# Tuning a nanobody against an EfeO-type cupredoxin-like protein

The target, an EfeO-type cupredoxin-like domain-containing protein from Deinococcus: MKAGLGAGLLGMGLLAGMVGAQANSTSAQSGAAQVQTVQVKLKEWTLGMQTVNIKGTAARFEVENDGQYPHAFKLEGKLGNQNFEIATPVLRAGEKSVLLVKLPAGTYEADCPVGDHEERGMKNTVVFGKK

The starting nanobody: DVQLVESGGGLVQPGGSLRLSCAASGRTLSRFNFGWFRQAPGKEREFVVAILAIGGEFDAVSLEGRFTISRDNAKNTVYLQINSLRPEDTAVYYCASGPPTSSLVVNEPSSYDYWGQGTLVTVSS

This is the structural model for those sequences.
């Protein structure tokens, strides 16, 4: 049995880790998976990430465009033979967005997909599951 | 022959909870990607959450952790748990399925080639 639910330690009804349900159908998991909140302050020419190291498998990226140009936050990587990417909308100056992801331990890439911004420096390697 | 049948929509009070179900046939949860999208009146369809066949769960909508995807492989059913409902959550919710590809854009509707008919969630104001 399992519970795919996991609130953070704050008891705020946030189901941190709940999306990490391991399906193997029957009953009972206790303990909340911890979601690490990471501030991402996009600005020319950096992603402005608070950290690139996620201690667990769940992260909430709170993204804000603190720059003057349009920017977005894209996360990409490989899961088995499948490459994936996901991005916020393109954000105008001052706009905000959130990405909440649960990913296996591993190494992923973040960048801004707008124009040539990645080549200008808006990129990072992001690590999940570092102990 | 792929079919996705959503259920569980309805009228709910603010602060309440609702669980949507998407029963799939013709594709298995272990081999295909599944996601939930929603379309509010007068708005474009927007990404809510996805779960990939090999793992990985993504929520690109600013939902503050109120939306949780899960699956039951034995029933071949994907669930969307919606908590702390607000009037702005009123929308038609669509289940979608897409093939695993060498390059997947998780929050793009074009990554998903089969769609359910949708189930309406109305949150009273």
């Amino acid at each position: 049995m399992k519970a795919g639910l996991g609130a953070g330690l704050l008891g705020m009804g946030l189901l941190a880790g709940m999306v990490g349900a391991q399906a193997n159908s029957t009953s009972a998991q206790s303990g909340a998976a911890q979601v690490q909140t990471v501030q991402v302050k996009l600005k020319e020419w950096t992603l402005g990430m608070q950290t690139v190291n996620i201690k667990g498998t769940a992260a909430r990226f709170e993204v804000e465009n603190d720059g003057q140009y349009p920017h977005a936050f894209k996360l990409e990587g490989k899961l088995g033979n499948q490459n994936f990417e996901i991005a916020t909308p393109v954000l105008r100056a001052g706009e905000k967005s959130v990405l909440l992801v649960k990913l296996p331990a591993g190494t992923y890439e973040a960048d801004c997909p707008v124009g040539d911004h990645e080549e200008r420096g808006m990129k990072n390697t992001v690590v999940f599951g570092k102990k | 022959d792929v079919q996705l049948v959503e259920s569980g929509g309805g009228l709910v009070q603010p602060g309440g909870s609702l669980r949507l179900s998407c029963a799939a046939s013709g594709r298995t949860l272990s081999r295909f990607n599944f996601g939930w999208f929603r379309q509010a009146p007068g708005k474009e369809r927007e990404f809510v959450v996805a779960i990939l066949a090999i793992g990985g769960e993504f929520d690109a909508v600013s939902l503050e952790g109120r939306f949780t995807i899960s699956r039951d492989n034995a029933k071949n059913t994907v669930y969307l748990q919606i908590n702390s409902l607000r009037p702005e959550d009123t929308a038609v919710y669509y289940c979608a399925s897409g093939p695993p590809t060498s390059s997947l854009v998780v929050n793009e509707p074009s990554s998903y080639d089969y769609w359910g008919q949708g189930t309406l969630v109305t949150v009273s104001s």

The site centres on two target strands. The binder's CDR3 forms backbone hydrogen bonds with target Asn83 and Glu85, while CDR2 pairs with target Leu100 and Lys102. Binder Phe58 rests on a hydrophobic patch of target Phe84, Ile86, Val101 and Leu103.

All structures and binding outcomes here are computed, not measured. Numbering is sequential along each chain, with no antibody scheme. Each mutant changes binder residues in the current lead, the best design so far, and is compared with it. Changes carry forward only where stated.

## 1. Glu57→Ile and Val105→Thr

Q: Glu57 in CDR2 bonds backbone to backbone with target Lys102, and Val105 in CDR3 touches target Glu85. Does binding drop after these changes?

A: Yes, predicted binding drops. Both contacts survive and Ile57 adds packing against Lys102, but the pose shifts and binder Val106 loses target Phe84, a possible cause.

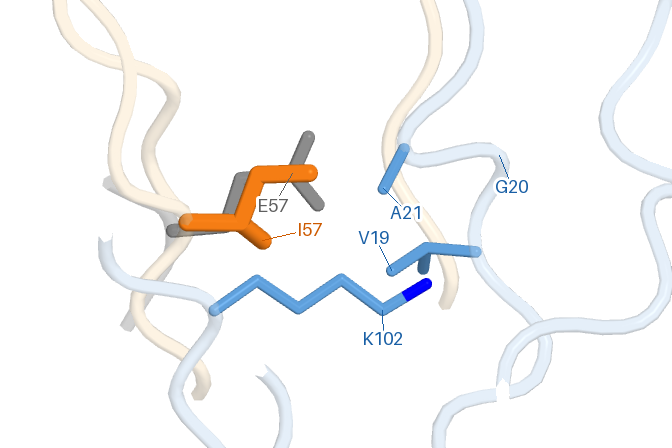
Glu57→Ile, with the old side chain gray, the new one orange, and target residues including Lys102 blue. Dashes in these pictures mark polar contacts in a single prediction; the text counts only contacts that most of the models share.

## 2. Ile54→Leu and Asn107→Gln

Q: Ile54 in CDR2 touches target Leu79. Asn107 in CDR3 touches target Ile86 and hydrogen-bonds to the Ala87 backbone. Do these changes make the binder stickier?

A: Yes, it is predicted to be stickier, and both carry forward. The packing partners remain in a shifted pose, although the Ala87 bond disappears. The reshaped side chains may fit better, but neither can be credited alone.

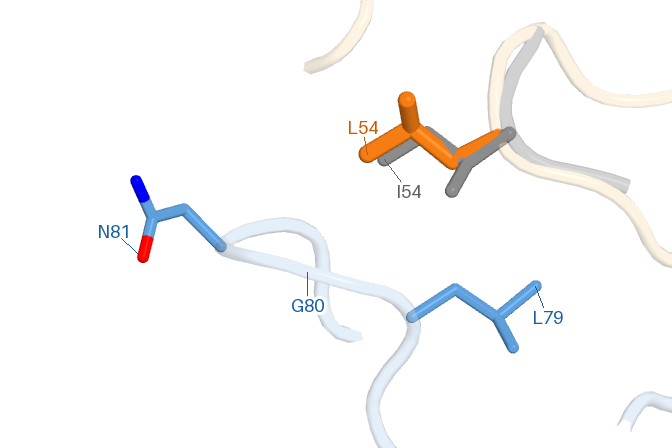
Ile54→Leu beside target Leu79, Gly80 and Asn81.

## 3. Val105→Thr

Q: Val105 lies against target Glu85. Would you expect threonine alone to destabilise the complex?

A: No, modelled stability stays about the same. Threonine, similar in shape to valine, keeps the packing and adds a hydrogen bond to Glu85, which may only replace bonds to water.

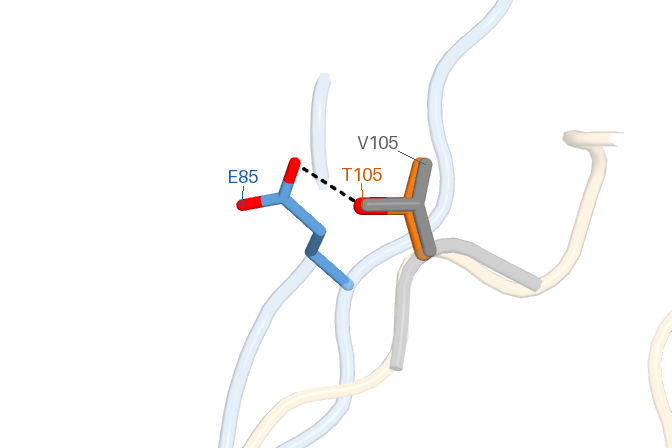
Val105→Thr beside target Glu85.

## 4. Arg27→Trp and Gly56→Asp

Q: Arg27 in CDR1 has no stable target contact, and Gly56 in CDR2 grazes target Leu79 and Lys102 through Pro104. What happens to binding?

A: Predicted binding decreases. In a different pose, Asp56 meets target Ala58 and forms a salt bridge with Lys102. Repositioning may cost more than the charge pair returns, though Trp27 could also be responsible.

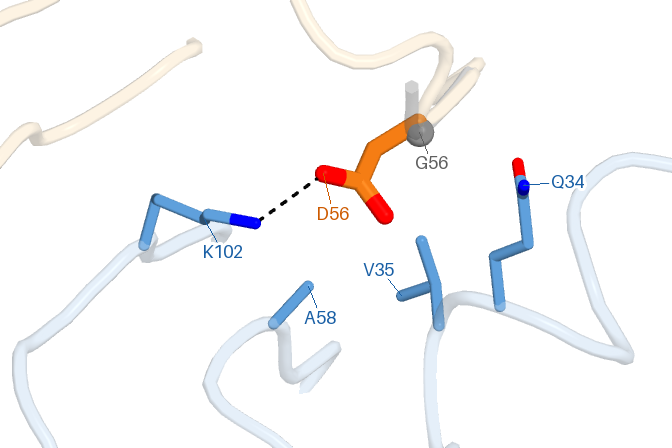
Gly56→Asp with target Ala58 and Lys102.

## 5. Gly55→Phe and Val106→Tyr

Q: Gly55 in CDR2 brushes target Leu79. Val106 in CDR3 pairs with the backbone of target Glu85 and rests on Ile86. Claim: this mutant binds better. Agree or disagree?

A: Disagree; it is predicted to bind far worse. Phe55 reaches target Phe84, Ile86 and Leu103, while Tyr106 touches target Ile86 and Leu99 and bonds to the Leu100 backbone. The pose is different and the Glu85 pairing is lost, suggesting that the added bulk does not fit the earlier arrangement.

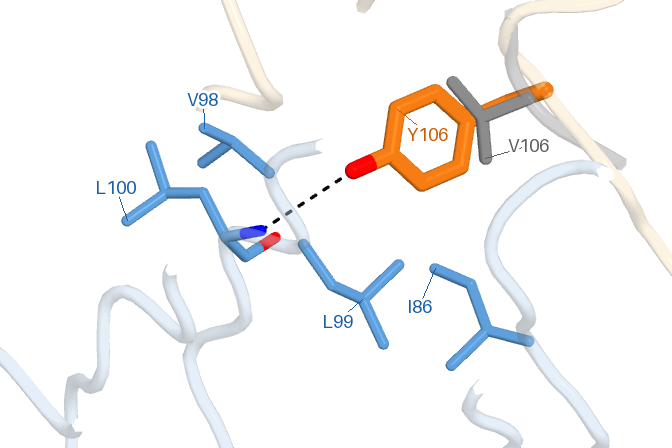
Val106→Tyr with target Ile86, Leu99 and Leu100.

## 6. Arg31→Gly and Gly56→Asp

Q: Arg31 in CDR1 makes no lasting contact, and Gly56 skims the target around Lys102. Which way does affinity move?

A: Predicted affinity stays roughly put. Asp56 again bridges to Lys102 in a different pose. The contrast with mutant 4 suggests that the accompanying CDR1 change matters, even without direct contact.

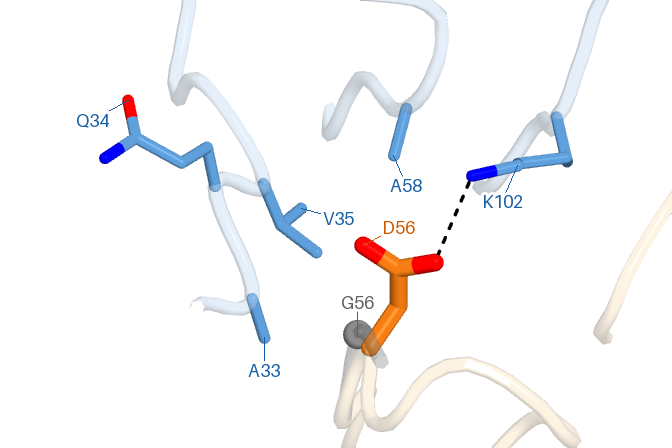
Gly56→Asp with target Gln34, Ala58 and Lys102.

## 7. Leu104→Ile

Q: Leu104 in CDR3 touches target Gln82 and pairs with the backbone of Asn83 and Glu85. Does binding go down with isoleucine?

A: No, predicted binding goes up, and this becomes the current lead. Ile104 keeps those contacts and adds target Phe84. Extra hydrophobic packing probably helps, as may isoleucine's preference for an extended backbone.

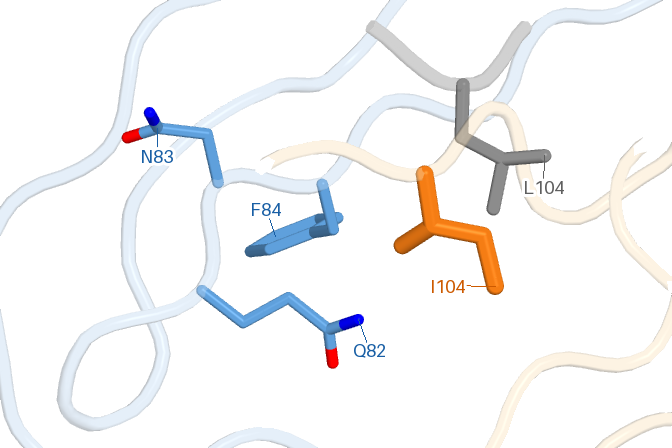
Leu104→Ile with target Gln82, Asn83 and Phe84.

## 8. Ser103→His and Val106→Ile

Q: In CDR3, Ser103 grazes target Gln82 and Asn83, while Val106 holds target Glu85 and Ile86. Is this mutant stickier?

A: No, it is modelled as about equally sticky. His103 lies against Asn83 and Glu85, hydrogen-bonding to the latter, and Ile106 adds target Phe84. The contacts do not explain the lack of gain.

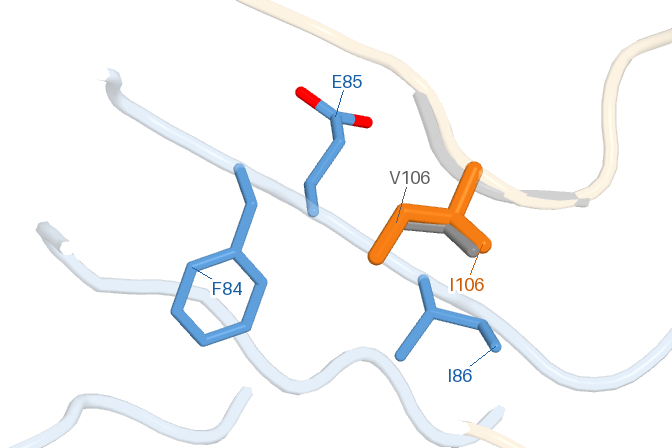
Val106→Ile with target Phe84, Glu85 and Ile86.

## 9. Glu57→Tyr and Gln107→Leu

Q: Glu57 now packs against target Lys102 besides pairing with its backbone, and Gln107 touches target Ile86. Would you expect these changes to destabilise the complex?

A: Yes, the predicted destabilisation is large. The new residues keep the same contacts, leaving the loss unexplained. One or both positions may be exposed enough to prefer a polar side chain.

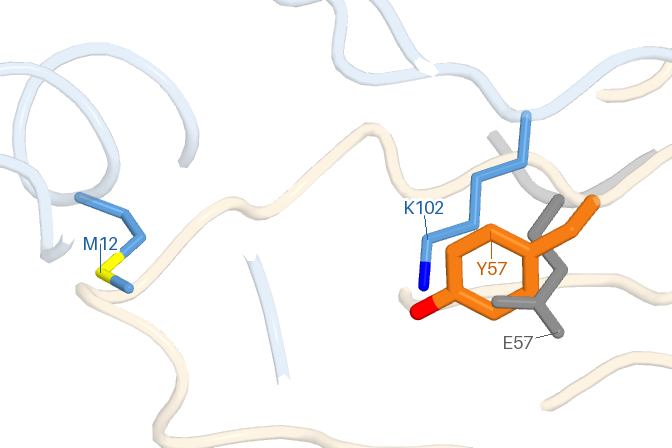
Glu57→Tyr with target Met12 and Lys102.

## 10. Val105→Gln

Q: Val105 rests against target Glu85. What happens to binding with glutamine here?

A: Computed binding decreases. Gln105 keeps the packing and hydrogen-bonds to Glu85, but its long, flexible chain may support strand pairing less well than β-branched valine or threonine.

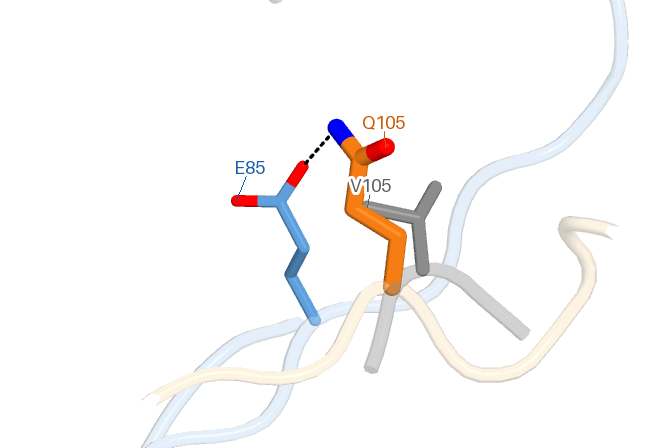
Val105→Gln beside target Glu85.

## 11. Val106→Lys

Q: Val106 pairs with target Glu85 and covers Ile86. Claim: lysine here beats the current lead. Agree or disagree?

A: Disagree; predicted binding is far worse. Lys106 loses both interactions and only brushes Glu85. Binder Thr101 also loses its bond to target Gln82, and binder Ile104 loses target Phe84. A charge on this hydrophobic patch probably unsettles the loop.

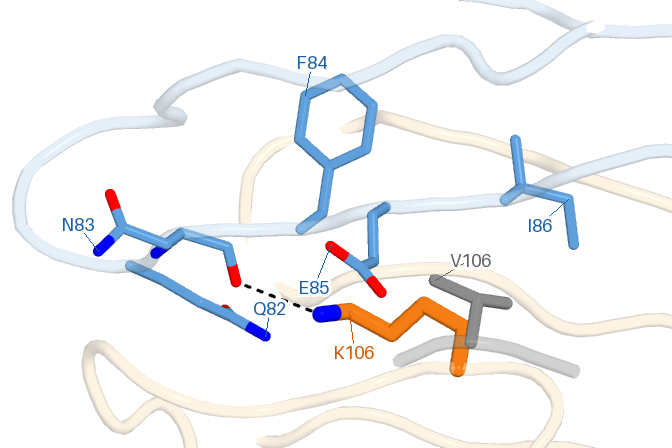
Val106→Lys with target Gln82 through Ile86.

## 12. Ser102→His

Q: Ser102 in CDR3 hydrogen-bonds with target Asn83. In which direction does histidine move affinity?

A: Hardly anywhere, by prediction. His102 keeps the backbone pairing but loses a further bond to Asn83, suggesting that the serine side chain is dispensable.

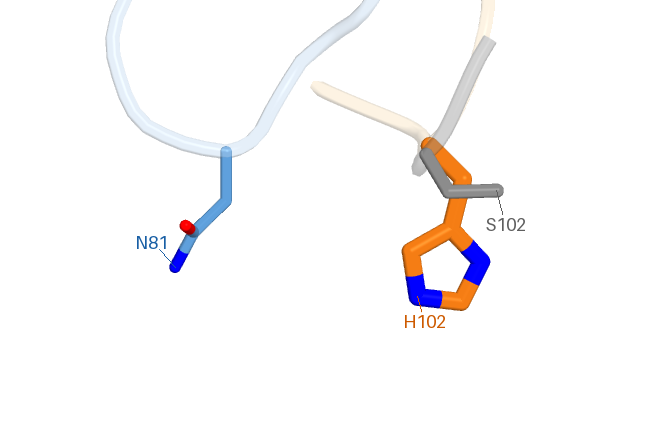
Ser102→His near target Asn81.

## 13. Leu54→Ser and Glu57→Ile

Q: Leu54 touches target Leu79, and Glu57 lies along target Lys102. Does binding fall after these changes?

A: Yes, modelled binding falls. Those contacts persist, and binder Phe58 gains Leu79. Small, polar serine may cover Leu79 less well, although its effect is not isolated.

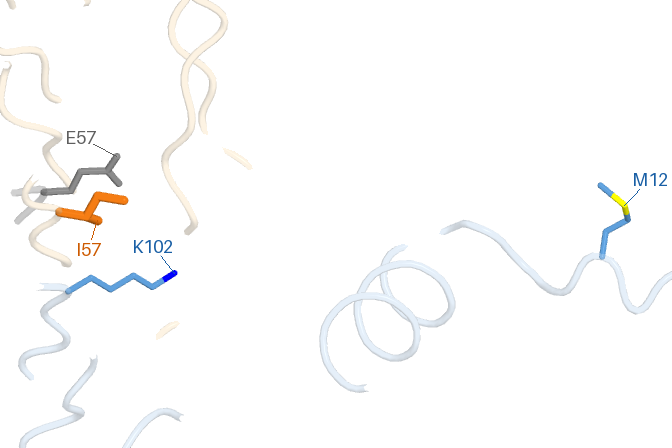
Glu57→Ile with target Met12 and Lys102.

## 14. Glu57→Ile and Glu108→Lys

Q: Glu57 contacts target Lys102, while Glu108 in CDR3 has no regular target partner. Do these changes make the binder stickier?

A: No, predicted stickiness is about equal. Ile57 preserves the backbone bond and packing, so a negative charge opposite Lys102 seems unnecessary, unless Lys108 offsets its loss.

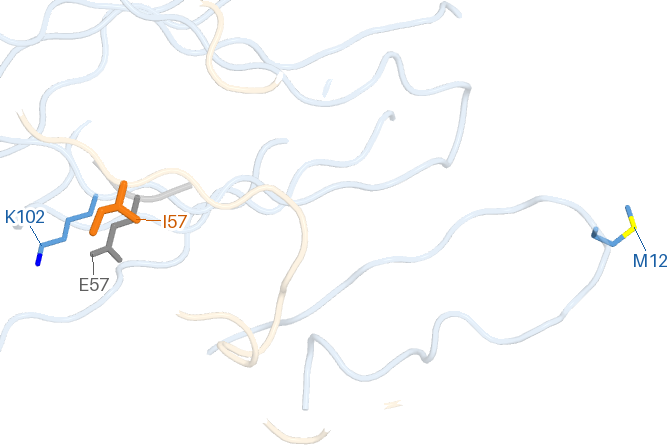
Glu57→Ile near target Met12 and Lys102.

## 15. Pro100→Val and Val105→Thr

Q: In CDR3, Pro100 scarcely reaches target Gln82, and Val105 touches target Glu85. Would you expect a less stable complex?

A: No, the complex is predicted to be stabilised, and both changes carry forward. Val100 packs against Gln82, Thr105 stays on Glu85, and binder Ser103 gains target Asn83. Since Thr105 alone was neutral in an earlier lead, Val100 is the likelier contributor, perhaps by easing proline's backbone constraint.

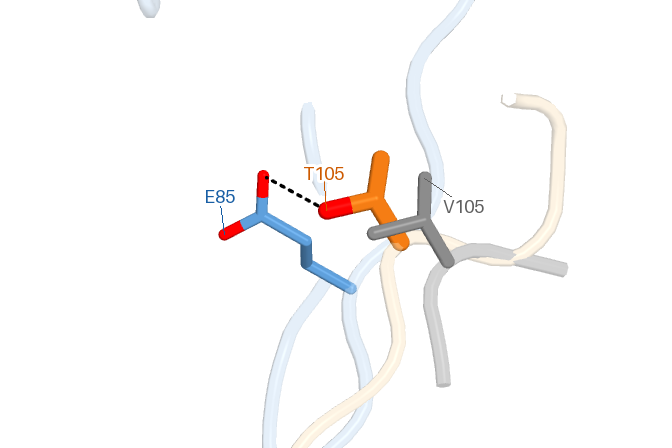
Val105→Thr next to target Glu85.

## 16. Leu54→Ser and Thr101→Pro

Q: Leu54 rests on target Leu79, and Thr101 in CDR3 has a backbone hydrogen bond to target Gln82. What happens to binding?

A: Predicted binding decreases. Both contacts remain and Ser54 adds a bond to Gln82, but binder Ser103 slips off target Asn83. Either a smaller residue at 54 or a stiffer CDR3 could be responsible.

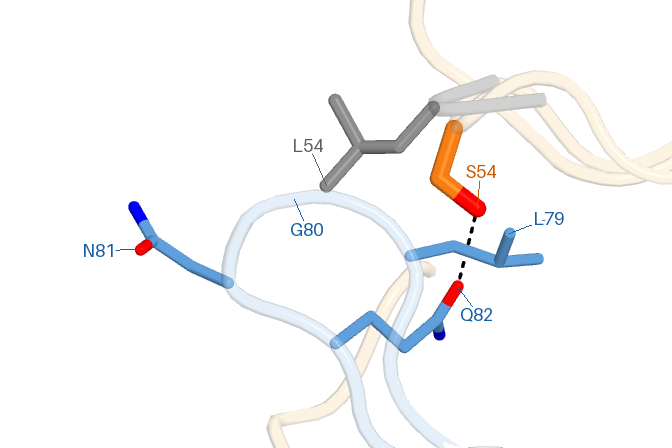
Leu54→Ser with target Leu79 through Gln82.

## 17. Leu52→Thr

Q: Leu52 in CDR2 lightly touches target Leu79, Gln82 and Phe84. Claim: threonine makes a better binder. Agree or disagree?

A: Disagree; it is computed to bind worse. Thr52 grazes only Leu79, so leucine probably fills useful space despite its faint contacts.

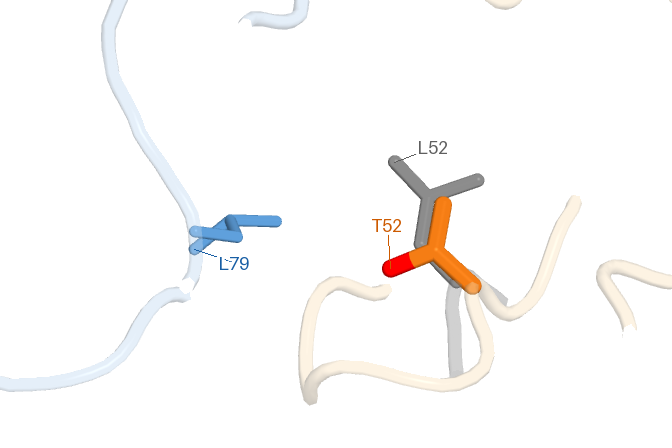
Leu52→Thr near target Leu79.

## 18. Ile51→Asp and Gly56→Asp

Q: In CDR2, Ile51 has no persistent target contact, and Gly56 skims target Leu79, Lys102 and Leu103. Which way does affinity move?

A: Sharply downward, by prediction. The binder cannot be placed reliably, so its contacts are unknown. Earlier Asp56 mutants still docked, which suggests that a charge at 51 may disturb the nanobody's own packing.

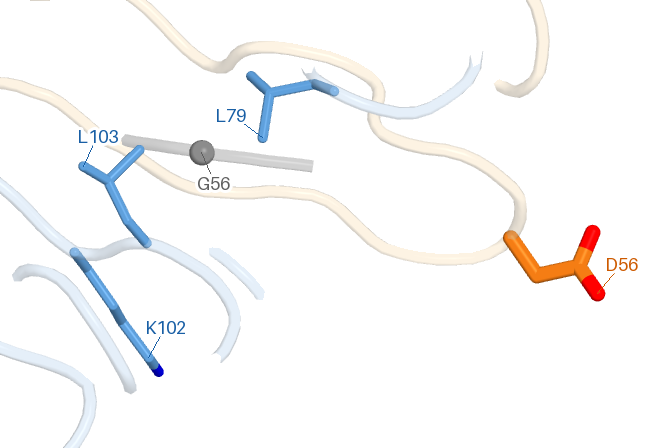
Gly56→Asp with target Leu79, Lys102 and Leu103.

## What this target wants

The best design is mutant 15: DVQLVESGGGLVQPGGSLRLSCAASGRTLSRFNFGWFRQAPGKEREFVVAILALGGEFDAVSLEGRFTISRDNAKNTVYLQINSLRPEDTAVYYCASGPVTSSITVQEPSSYDYWGQGTLVTVSS

It carries Ile54→Leu, Pro100→Val, Leu104→Ile, Val105→Thr and Asn107→Gln. It is predicted to bind far better than the start, with a confidently modelled interface.

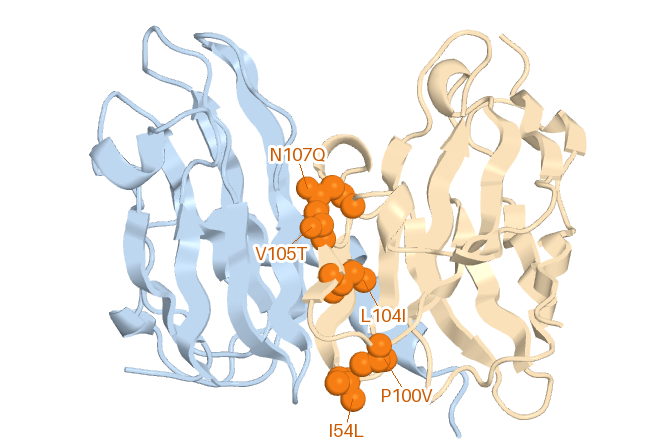
The final complex, with the target pale blue, the binder pale orange and the changed side chains as orange spheres.

The predictions favor backbone pairing along both target strands: binder 102, 104 and 106 with target Asn83 and Glu85, and binder 57, 59 and 61 with target Lys102, Leu100 and Val98. Binder Phe58, never varied, covers the hydrophobic patch.

In CDR3, they favor β-branched side chains: isoleucine at 104, valine or threonine at 105, valine or perhaps isoleucine at 106, and probably valine at 100. In CDR2, leucines at 52 and 54 suit the surface around target Leu79.

They disfavor lysine at binder 106, glutamine at 105 and threonine at 52. Combinations bringing serine to 54, aspartate to 51, aromatics to 55 and 106, or hydrophobic residues to 57 and 107 also fare poorly. Added hydrogen bonds and salt bridges bring no clear predicted gain, so modest packing changes that preserve the strand pairing are the better prospect.